Interviewer: What is the target?

Designer: A SWIM zinc finger protein from Desulfallas thermosapovorans, possibly just one domain of it. The binder is an 82-residue minibinder. Every structure here is computed, and every change in binding is a model's judgement of the interface rather than a measurement.

Interviewer: The target sequence is: MLRRLLGKVDDGRFGRALAGMQAGWQWECKERKAGYVEGYVKHGSKQYMVVIERRGRGGTARCSCEDAVKRGVLCKHIAFAAMSELGLAAAARSAHRQLQVLGR

The starting binder is: NKFREHIEIIMKIMEKYFKELVKLAPPGSPALIRFKALYPNFMEKLSEIEKNGGSKIELVDLLAEFLEEFLKALEEIKKEKQ

Predicted structure:
């Protein structure tokens, strides 16, 4: 599901999702069950709802951001959410927290 | 061209984490020594993905592997400082 979805994201939006990880974007999962993930991508005071659902061997996704709503594309927020659910962004955020604690 | 840009972003992320680990580790840290030995392997794997026409998924998998090893090293350093 998540890996196939990330493969469909265009290169520009994929790169922007990676940059979001460096910029400290947060993924807050609200519901996780078999074949379904729902949550928010947060950056500063902004937040965007992302839903990812399994369809066959792959998935579909939607986001509340203007890019996704108006263009019907897999936006950078969907890409970031998928990366987070694969453990990438969560691992990076955990690393950041521990670095802050140890650097005190 | 765009794939190369992704490679460069991944390299910068790995370099940032590596530099932070070096700053935090106590002198003679076994965890840092072990991580320093692993770090060139990640750079080699990244180069192989680029050379072989690899996918964005391979980049995500490699970065996840790197962060997993980084977190192990960080946990070990945490114990070394206790």
């Amino acid at each position: 599901m998540l890996r196939r979805l990330l493969g469909k994201v265009d290169d520009g939006r994929f790169g922007r999702a990676l940059a979001g990880m460096q910029a400290g974007w947060q993924w807050e999962c609200k519901e996780r069950k078999a074949g379904y993930v729902e949550g928010y991508v947060k950056h500063g005071s902004k937040q965007y709802m992302v839903v990812i659902e399994r369809r066959g061997r792959g998935g579909t996704a939607r986001c509340s951001c203007e890019d996704a709503v108006k263009r019907g594309v897999l936006c950078k927020h969907i890409a970031f959410a998928a990366m987070s659910e694969l453990g990438l962004a969560a691992a990076a955020r955990s690393a950041h927290r521990q670095l802050q604690v140890l650097g005190r | 061209n765009k794939f190369r840009e992704h490679i460069e972003i991944i390299m910068k992320i790995m370099e940032k984490y590596f530099k932070e680990l070096v700053k935090l580790a106590p002198p003679g840290s076994p965890a840092l020594i072990r991580f320093k030995a692993l770090y060139p392997n990640f750079m080699e794997k990244l180069s192989e993905i680029e050379k072989n026409g690899g996918s964005k998924i391979e980049l995500v998998d490699l970065l996840a592997e790197f962060l997993e090893e980084f977190l192990k090293a960080l946990e070990e350093i945490k114990k070394e400082k206790q």

Where do they meet?

Designer: On a mostly helical surface. Binder helix 1 runs past the target's D11, F14, L18, M21 and Q22, while helix 3 reaches from target R3 to L88 and beyond. Both also meet the target's tail, around A95, L99 and L102. Each candidate is compared with the best design so far, the incumbent.

Interviewer: Take I13→V/K78→R. Binder I13, in helix 1, rests against target M21 and Q22, and K78, in helix 3, against L102. What happens to binding?

Designer: It probably stays level, so the starting design remains the incumbent. The shorter valine keeps Q22 but loses M21, and arginine only grazes Q98 and L102. Both mutations preserve the side chain's character, which may explain the tolerance.

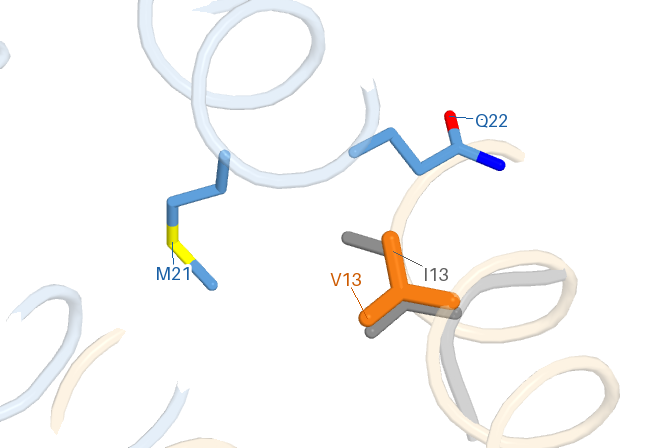
I13→V beside target M21 and Q22, with the old side chain gray, the new one orange and target residues blue. Only one of the repeated predictions is pictured each time, with dashes for its possible hydrogen bonds; the text counts only contacts that most of the models share.

Interviewer: Binder L24, in helix 1, touches target L99 and L102. Is L24→A favourable or unfavourable?

Designer: Neither; the prediction is neutral, and the incumbent stays. Alanine keeps L102 but loses L99, and binder I13 slips off M21. A large hydrophobic side chain seems unnecessary here.

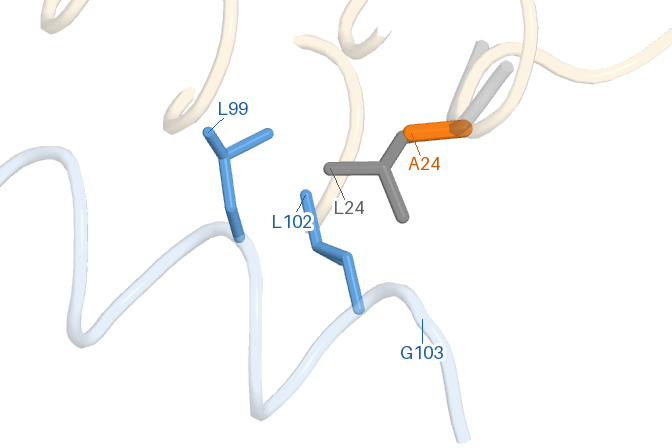
L24→A with target L99, L102 and G103.

Interviewer: Binder Y17, also in helix 1, lies against target A95 and L99. With Y17→A, is binding tighter, looser or the same?

Designer: The same, as modelled, so nothing is kept. Alanine has no lasting target contact, and binder L67 loses A92. The ring's contact with the tail apparently contributes little.

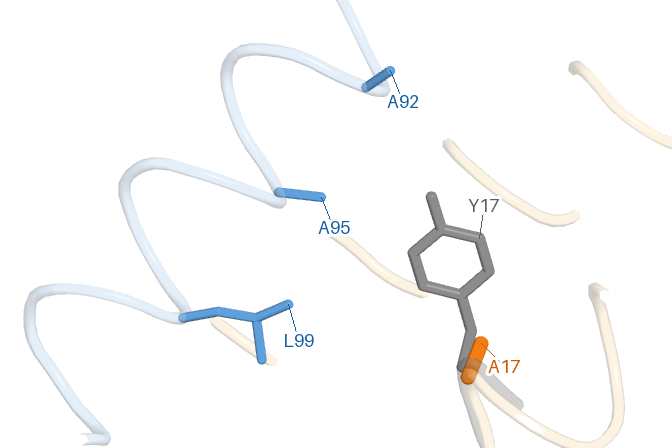
Y17→A with target A92, A95 and L99.

Interviewer: Y17→F/L67→A changes that tyrosine along with L67, which touches target L88, A91 and A92 from helix 3. True or false: this candidate binds less tightly than the incumbent.

Designer: False; predicted binding is roughly equal, and the incumbent holds. A67 keeps only L88, while F17 takes over A91 and A92, perhaps compensating. Binder F70 and L71 lose some tail contacts, while H6, L24 and V60 gain contacts.

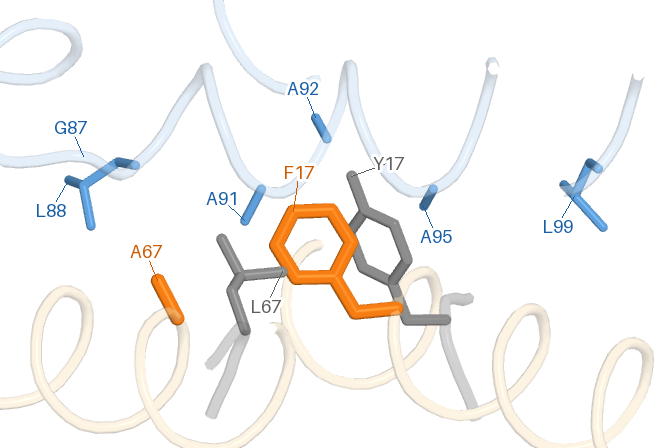
Y17→F/L67→A with target G87, L88, A91, A92, A95 and L99.

Interviewer: Binder I10, in helix 1, meets target L18, and I57, in helix 3, meets R3 and L6. What does I10→V/I57→A do?

Designer: Binding probably stays level, and neither mutation is kept. Valine still reaches L18, and alanine retains only R3. Binder V60 picks up L86 and L88, which may offset the trimming.

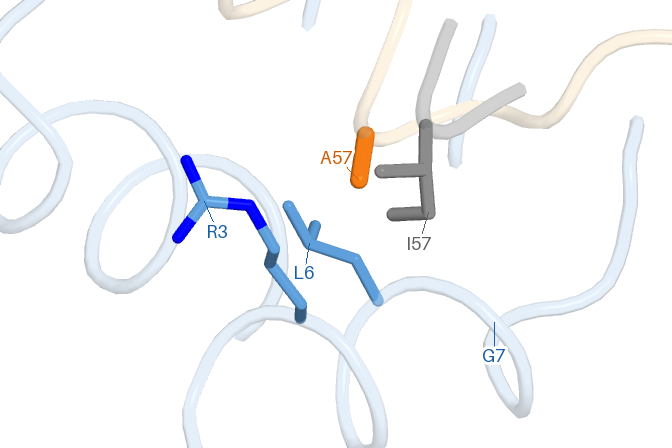
I57→A with target R3, L6 and G7.

Interviewer: Consider L24→M/L74→Y. Binder L24 touches target L99 and L102, and L74, in helix 3, touches A95 and L99. Favourable or unfavourable?

Designer: It looks neutral in the model, leaving the incumbent in place. Methionine finds no stable contact, and tyrosine lies against Q98 instead. Once more, contacts with the tail seem easy to give up.

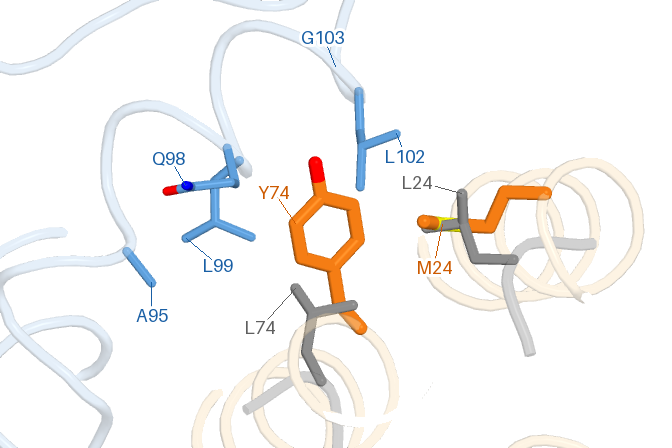
L24→M/L74→Y with target A95, Q98, L99, L102 and G103.

Interviewer: K56→Y/L63→W changes helix 3. Binder K56 forms a salt bridge with target D11, hydrogen-bonds to V9's backbone and touches F14; L63 sits against M21 and L88. Your verdict?

Designer: Looser, by prediction, so it is dropped. The model cannot place this binder with confidence, so there are no new contacts to describe. Tyrosine removes the charge that pairs with D11, and tryptophan may be too bulky, but either could be responsible.

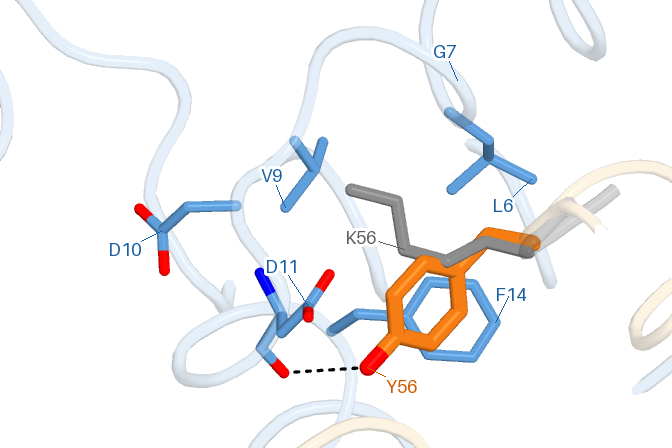
K56→Y with target L6, G7, V9, D10, D11 and F14.

Interviewer: In helix 3, binder L71 touches target A91, S94 and A95, and L74 touches A95 and L99. True or false: L71→I/L74→M binds less tightly than the incumbent.

Designer: False; computed binding is about equal, and the incumbent stays. Isoleucine keeps only A91, and methionine has no persistent partner. Binder K16 gains a hydrogen bond to Q22's backbone, possibly making up for the losses.

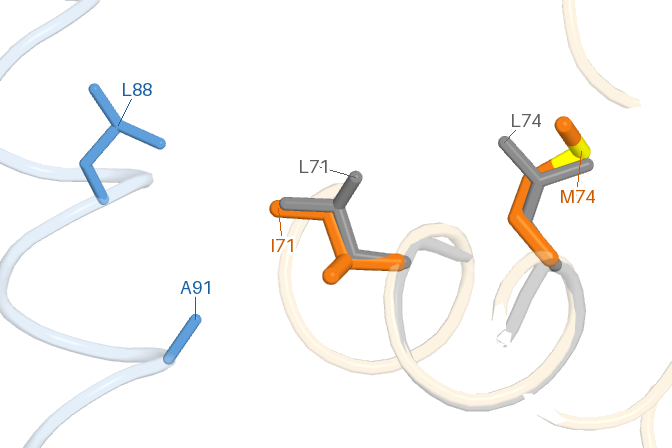
L71→I/L74→M with target L88 and A91, the old binder laid onto the new pose.

Interviewer: Binder D61, in helix 3, forms a salt bridge with target R3, and L63 contacts M21 and L88. What happens with D61→T/L63→K?

Designer: Binding probably deteriorates, and the candidate is discarded. No reliable placement emerges. Threonine cannot supply the charge for R3, and lysine would bring a charge to a hydrophobic patch. Both are plausible costs, which this pair cannot separate.

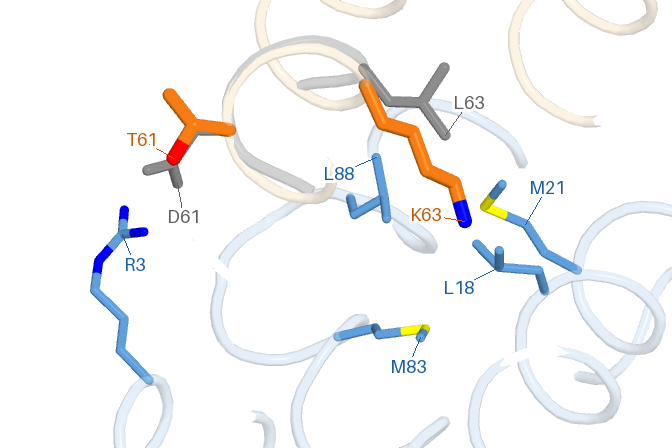
D61→T/L63→K with target R3, L18, M21, M83 and L88, the variant laid onto the earlier design's pose.

Interviewer: Binder K2, in helix 1, touches target D11, and L67 touches L88, A91 and A92. Is K2→H/L67→S favourable or unfavourable?

Designer: Favourable, the model predicts, and this becomes the incumbent. H2 touches D11 and G12, while serine only brushes G87, L88 and A91. Binder H6 gains L18 and a hydrogen bond to G15's backbone, I9 gains A19, and several tail contacts disappear. A smaller residue at 67 might let helix 1 settle closer, but the earlier candidate with alanine there was neutral, so histidine or serine's hydroxyl may matter.

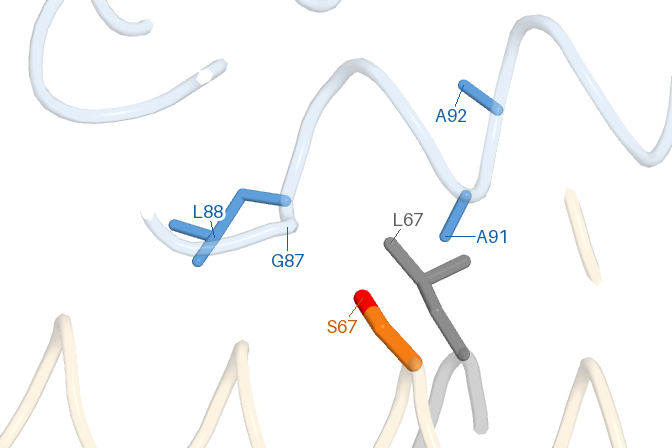
L67→S with target G87, L88, A91 and A92.

Interviewer: On that incumbent, binder I13 meets target M21 and Q22, and L24 meets L99 and L102. Is I13→Y/L24→E tighter, looser or the same?

Designer: Looser in the prediction, so both are dropped. Tyrosine keeps M21 but exchanges Q22 for A92, and glutamate still touches both leucines. Binder I9 loses A19, though its backbone gains a hydrogen bond to Q22. The ring may fit poorly, or the charge may sit badly among leucines.

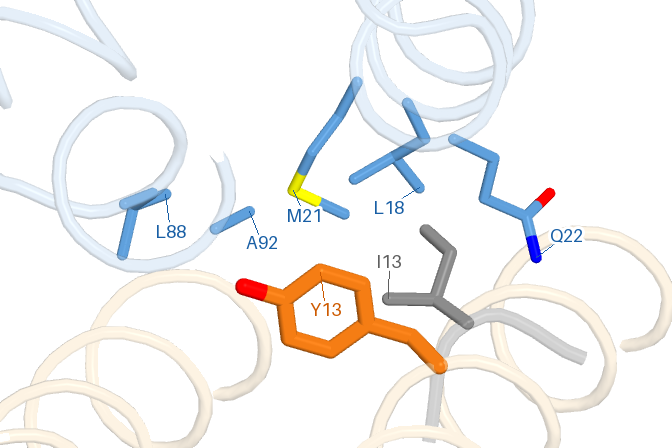
I13→Y with target L18, M21, Q22, L88 and A92.

Interviewer: L63→A shortens the binder leucine lying against target M21 and L88. True or false: it binds less tightly than the incumbent.

Designer: True, it is predicted to bind less tightly, and leucine stays. Alanine keeps L88 but no longer reaches M21, and binder I9 loses A19. This mutation comes alone, so it implicates position 63 directly. Together with the tryptophan and lysine candidates, it suggests a need for a medium-sized hydrophobic side chain.

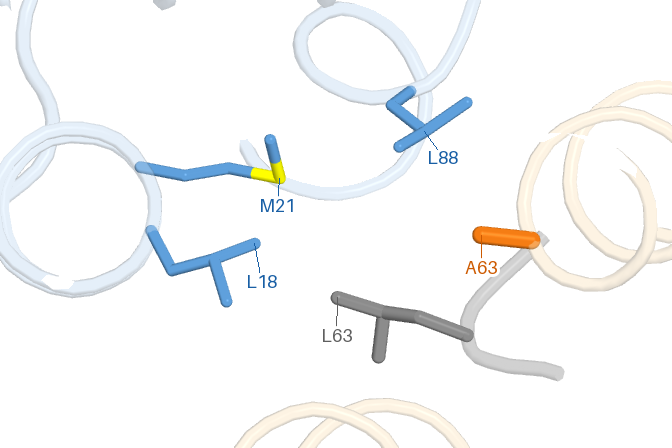
L63→A with target L18, M21 and L88.

Interviewer: In helix 3, binder I57 now only skims target R3, L6 and G7, and A64 skims L88. How does I57→Y/A64→I affect binding?

Designer: It probably deteriorates, and the incumbent stands. Tyrosine lies on G7 and isoleucine on L86 and L88, but binder L63 loses M21 and I9 loses A19. The added bulk may push helix 3 away from its preferred seat.

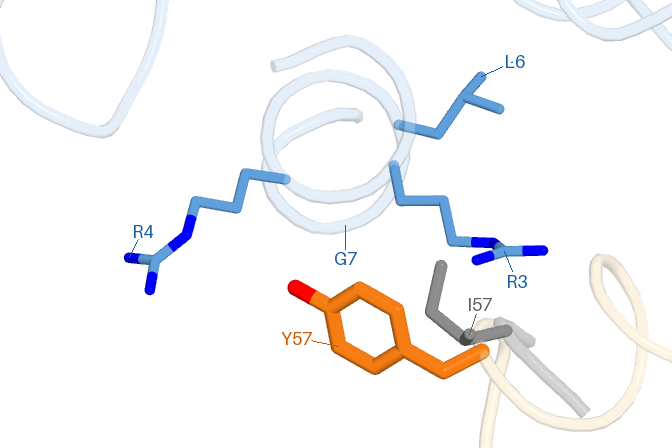
I57→Y with target R3, R4, L6 and G7.

Interviewer: I57→L/E75→S changes that same isoleucine and binder E75, which lightly touches target Q98 from helix 3. Favourable or unfavourable?

Designer: Favourable in the model, and both mutations join the incumbent. Leucine settles against R3 and G7, while serine has no regular target contact. Binder I9 loses A19 here too, so that contact seems dispensable. Leucine branches farther from the backbone than isoleucine and may fit better, though removing glutamate could also contribute.

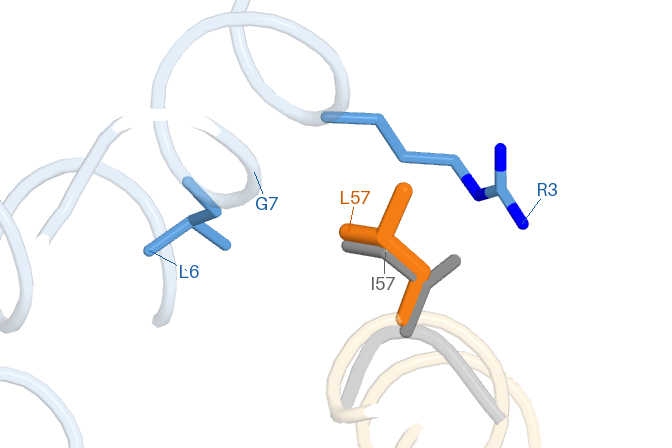
I57→L with target R3, L6 and G7.

Interviewer: Binder S67 now hydrogen-bonds to the backbone of target L88, and K78 grazes Q98. Give a verdict on S67→I/K78→Q.

Designer: Much looser, as predicted, and it is rejected. Isoleucine touches A91 and glutamine L102, while binder L57 loses G7 and K16 loses its hydrogen bond to Q22's backbone. Isoleucine's side chain cannot replace serine's hydrogen bond and may crowd the target helix, although glutamine's share is unknown.

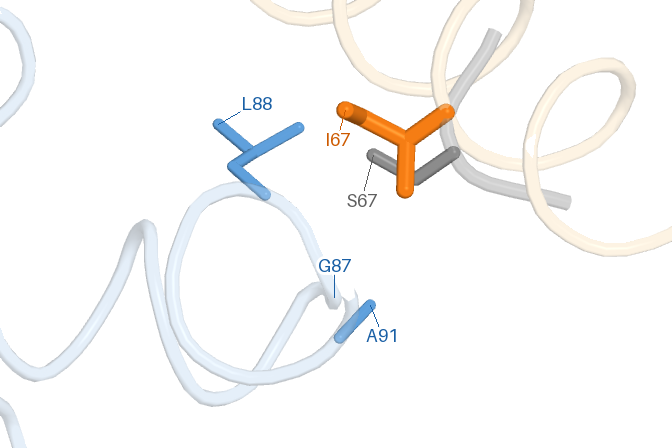
S67→I with target G87, L88 and A91.

Interviewer: Binder F70, in helix 3, rests against target A91 and A95. True or false: F70→H binds less tightly than the incumbent.

Designer: False; it is predicted to bind far more tightly and becomes the incumbent. Histidine itself has no consistent target contact, but the binder shifts. Its K56 gains a hydrogen bond to L6's backbone, V60 reaches M83, and K16 rests against Q22. H2 loses G12, and H6 and K16 lose hydrogen bonds to the backbones of G15 and Q22. Perhaps phenylalanine held the binder in a poorer orientation; the contacts alone do not explain so large a gain.

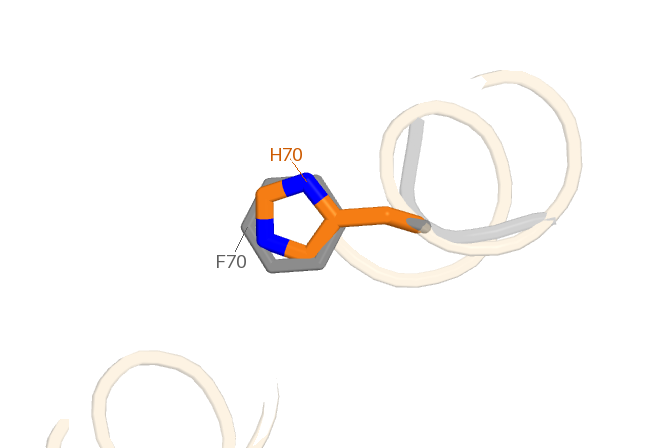
F70→H, with the old binder laid onto the new pose and no target residue close enough to draw.

Interviewer: In helix 1, binder K12 touches target Q22, and Y17 now just brushes M21. What happens with K12→Q/Y17→G?

Designer: Binding probably deteriorates sharply, so the incumbent stays. Glutamine hydrogen-bonds to Q22, and glycine makes no lasting contact. The binder shifts again: I13 loses L18, K16 loses Q22, and K56 loses its bond to L6's backbone. Alanine at 17 was tolerated in the starting design, so glycine's tendency to destabilize helices is a likelier cause than the missing ring, but K12→Q may contribute.

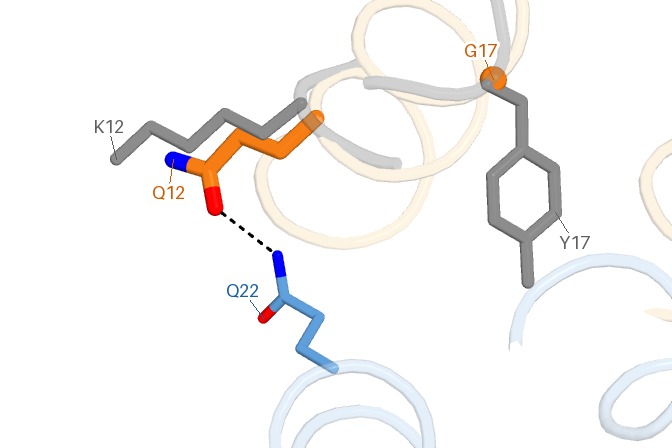
K12→Q/Y17→G with target Q22, the old binder laid onto the new pose.

Interviewer: Which design is best overall?

Designer: The one carrying K2→H/I57→L/L67→S/F70→H/E75→S. Its predicted binding is far better than the start's, and the modelled interface is confident. Its sequence is: NHFREHIEIIMKIMEKYFKELVKLAPPGSPALIRFKALYPNFMEKLSEIEKNGGSKLELVDLLAEFSEEHLKALSEIKKEKQ

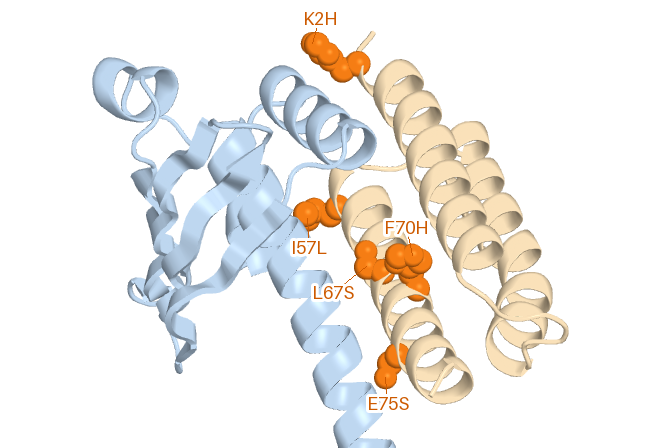
The final complex, with the target pale blue, the binder pale orange and side chains that differ from the start as orange spheres.

Interviewer: What does this target want from a binder?

Designer: The predictions favour a hydrophobic centre with polar anchors. Binder I9, I10 and I13 cover target L18, while V60 meets L6, F14 and M83. L63, against M21 and M83, has the clearest case for a medium-sized hydrophobic side chain.

Around that centre, binder K56 pairs with target D11 and bonds to the backbones of L6, G7 and V9, and D61 pairs with R3. Both charges look worth keeping, though neither is changed alone. H6 bonds to D11's backbone, and E68 to S94.

The favoured designs also have leucine at 57, a small polar serine at 67 and histidine in place of phenylalanine at 70; only that histidine's benefit is isolated. The predictions argue against shrinking L63 and, less certainly because the mutations come in pairs, against bulk at 13, 57, 63, 64 or 67, charge at 24 or 63, and glycine within helix 1. Hydrophobic contact with the target's tail, from A95 onward, appears to offer little.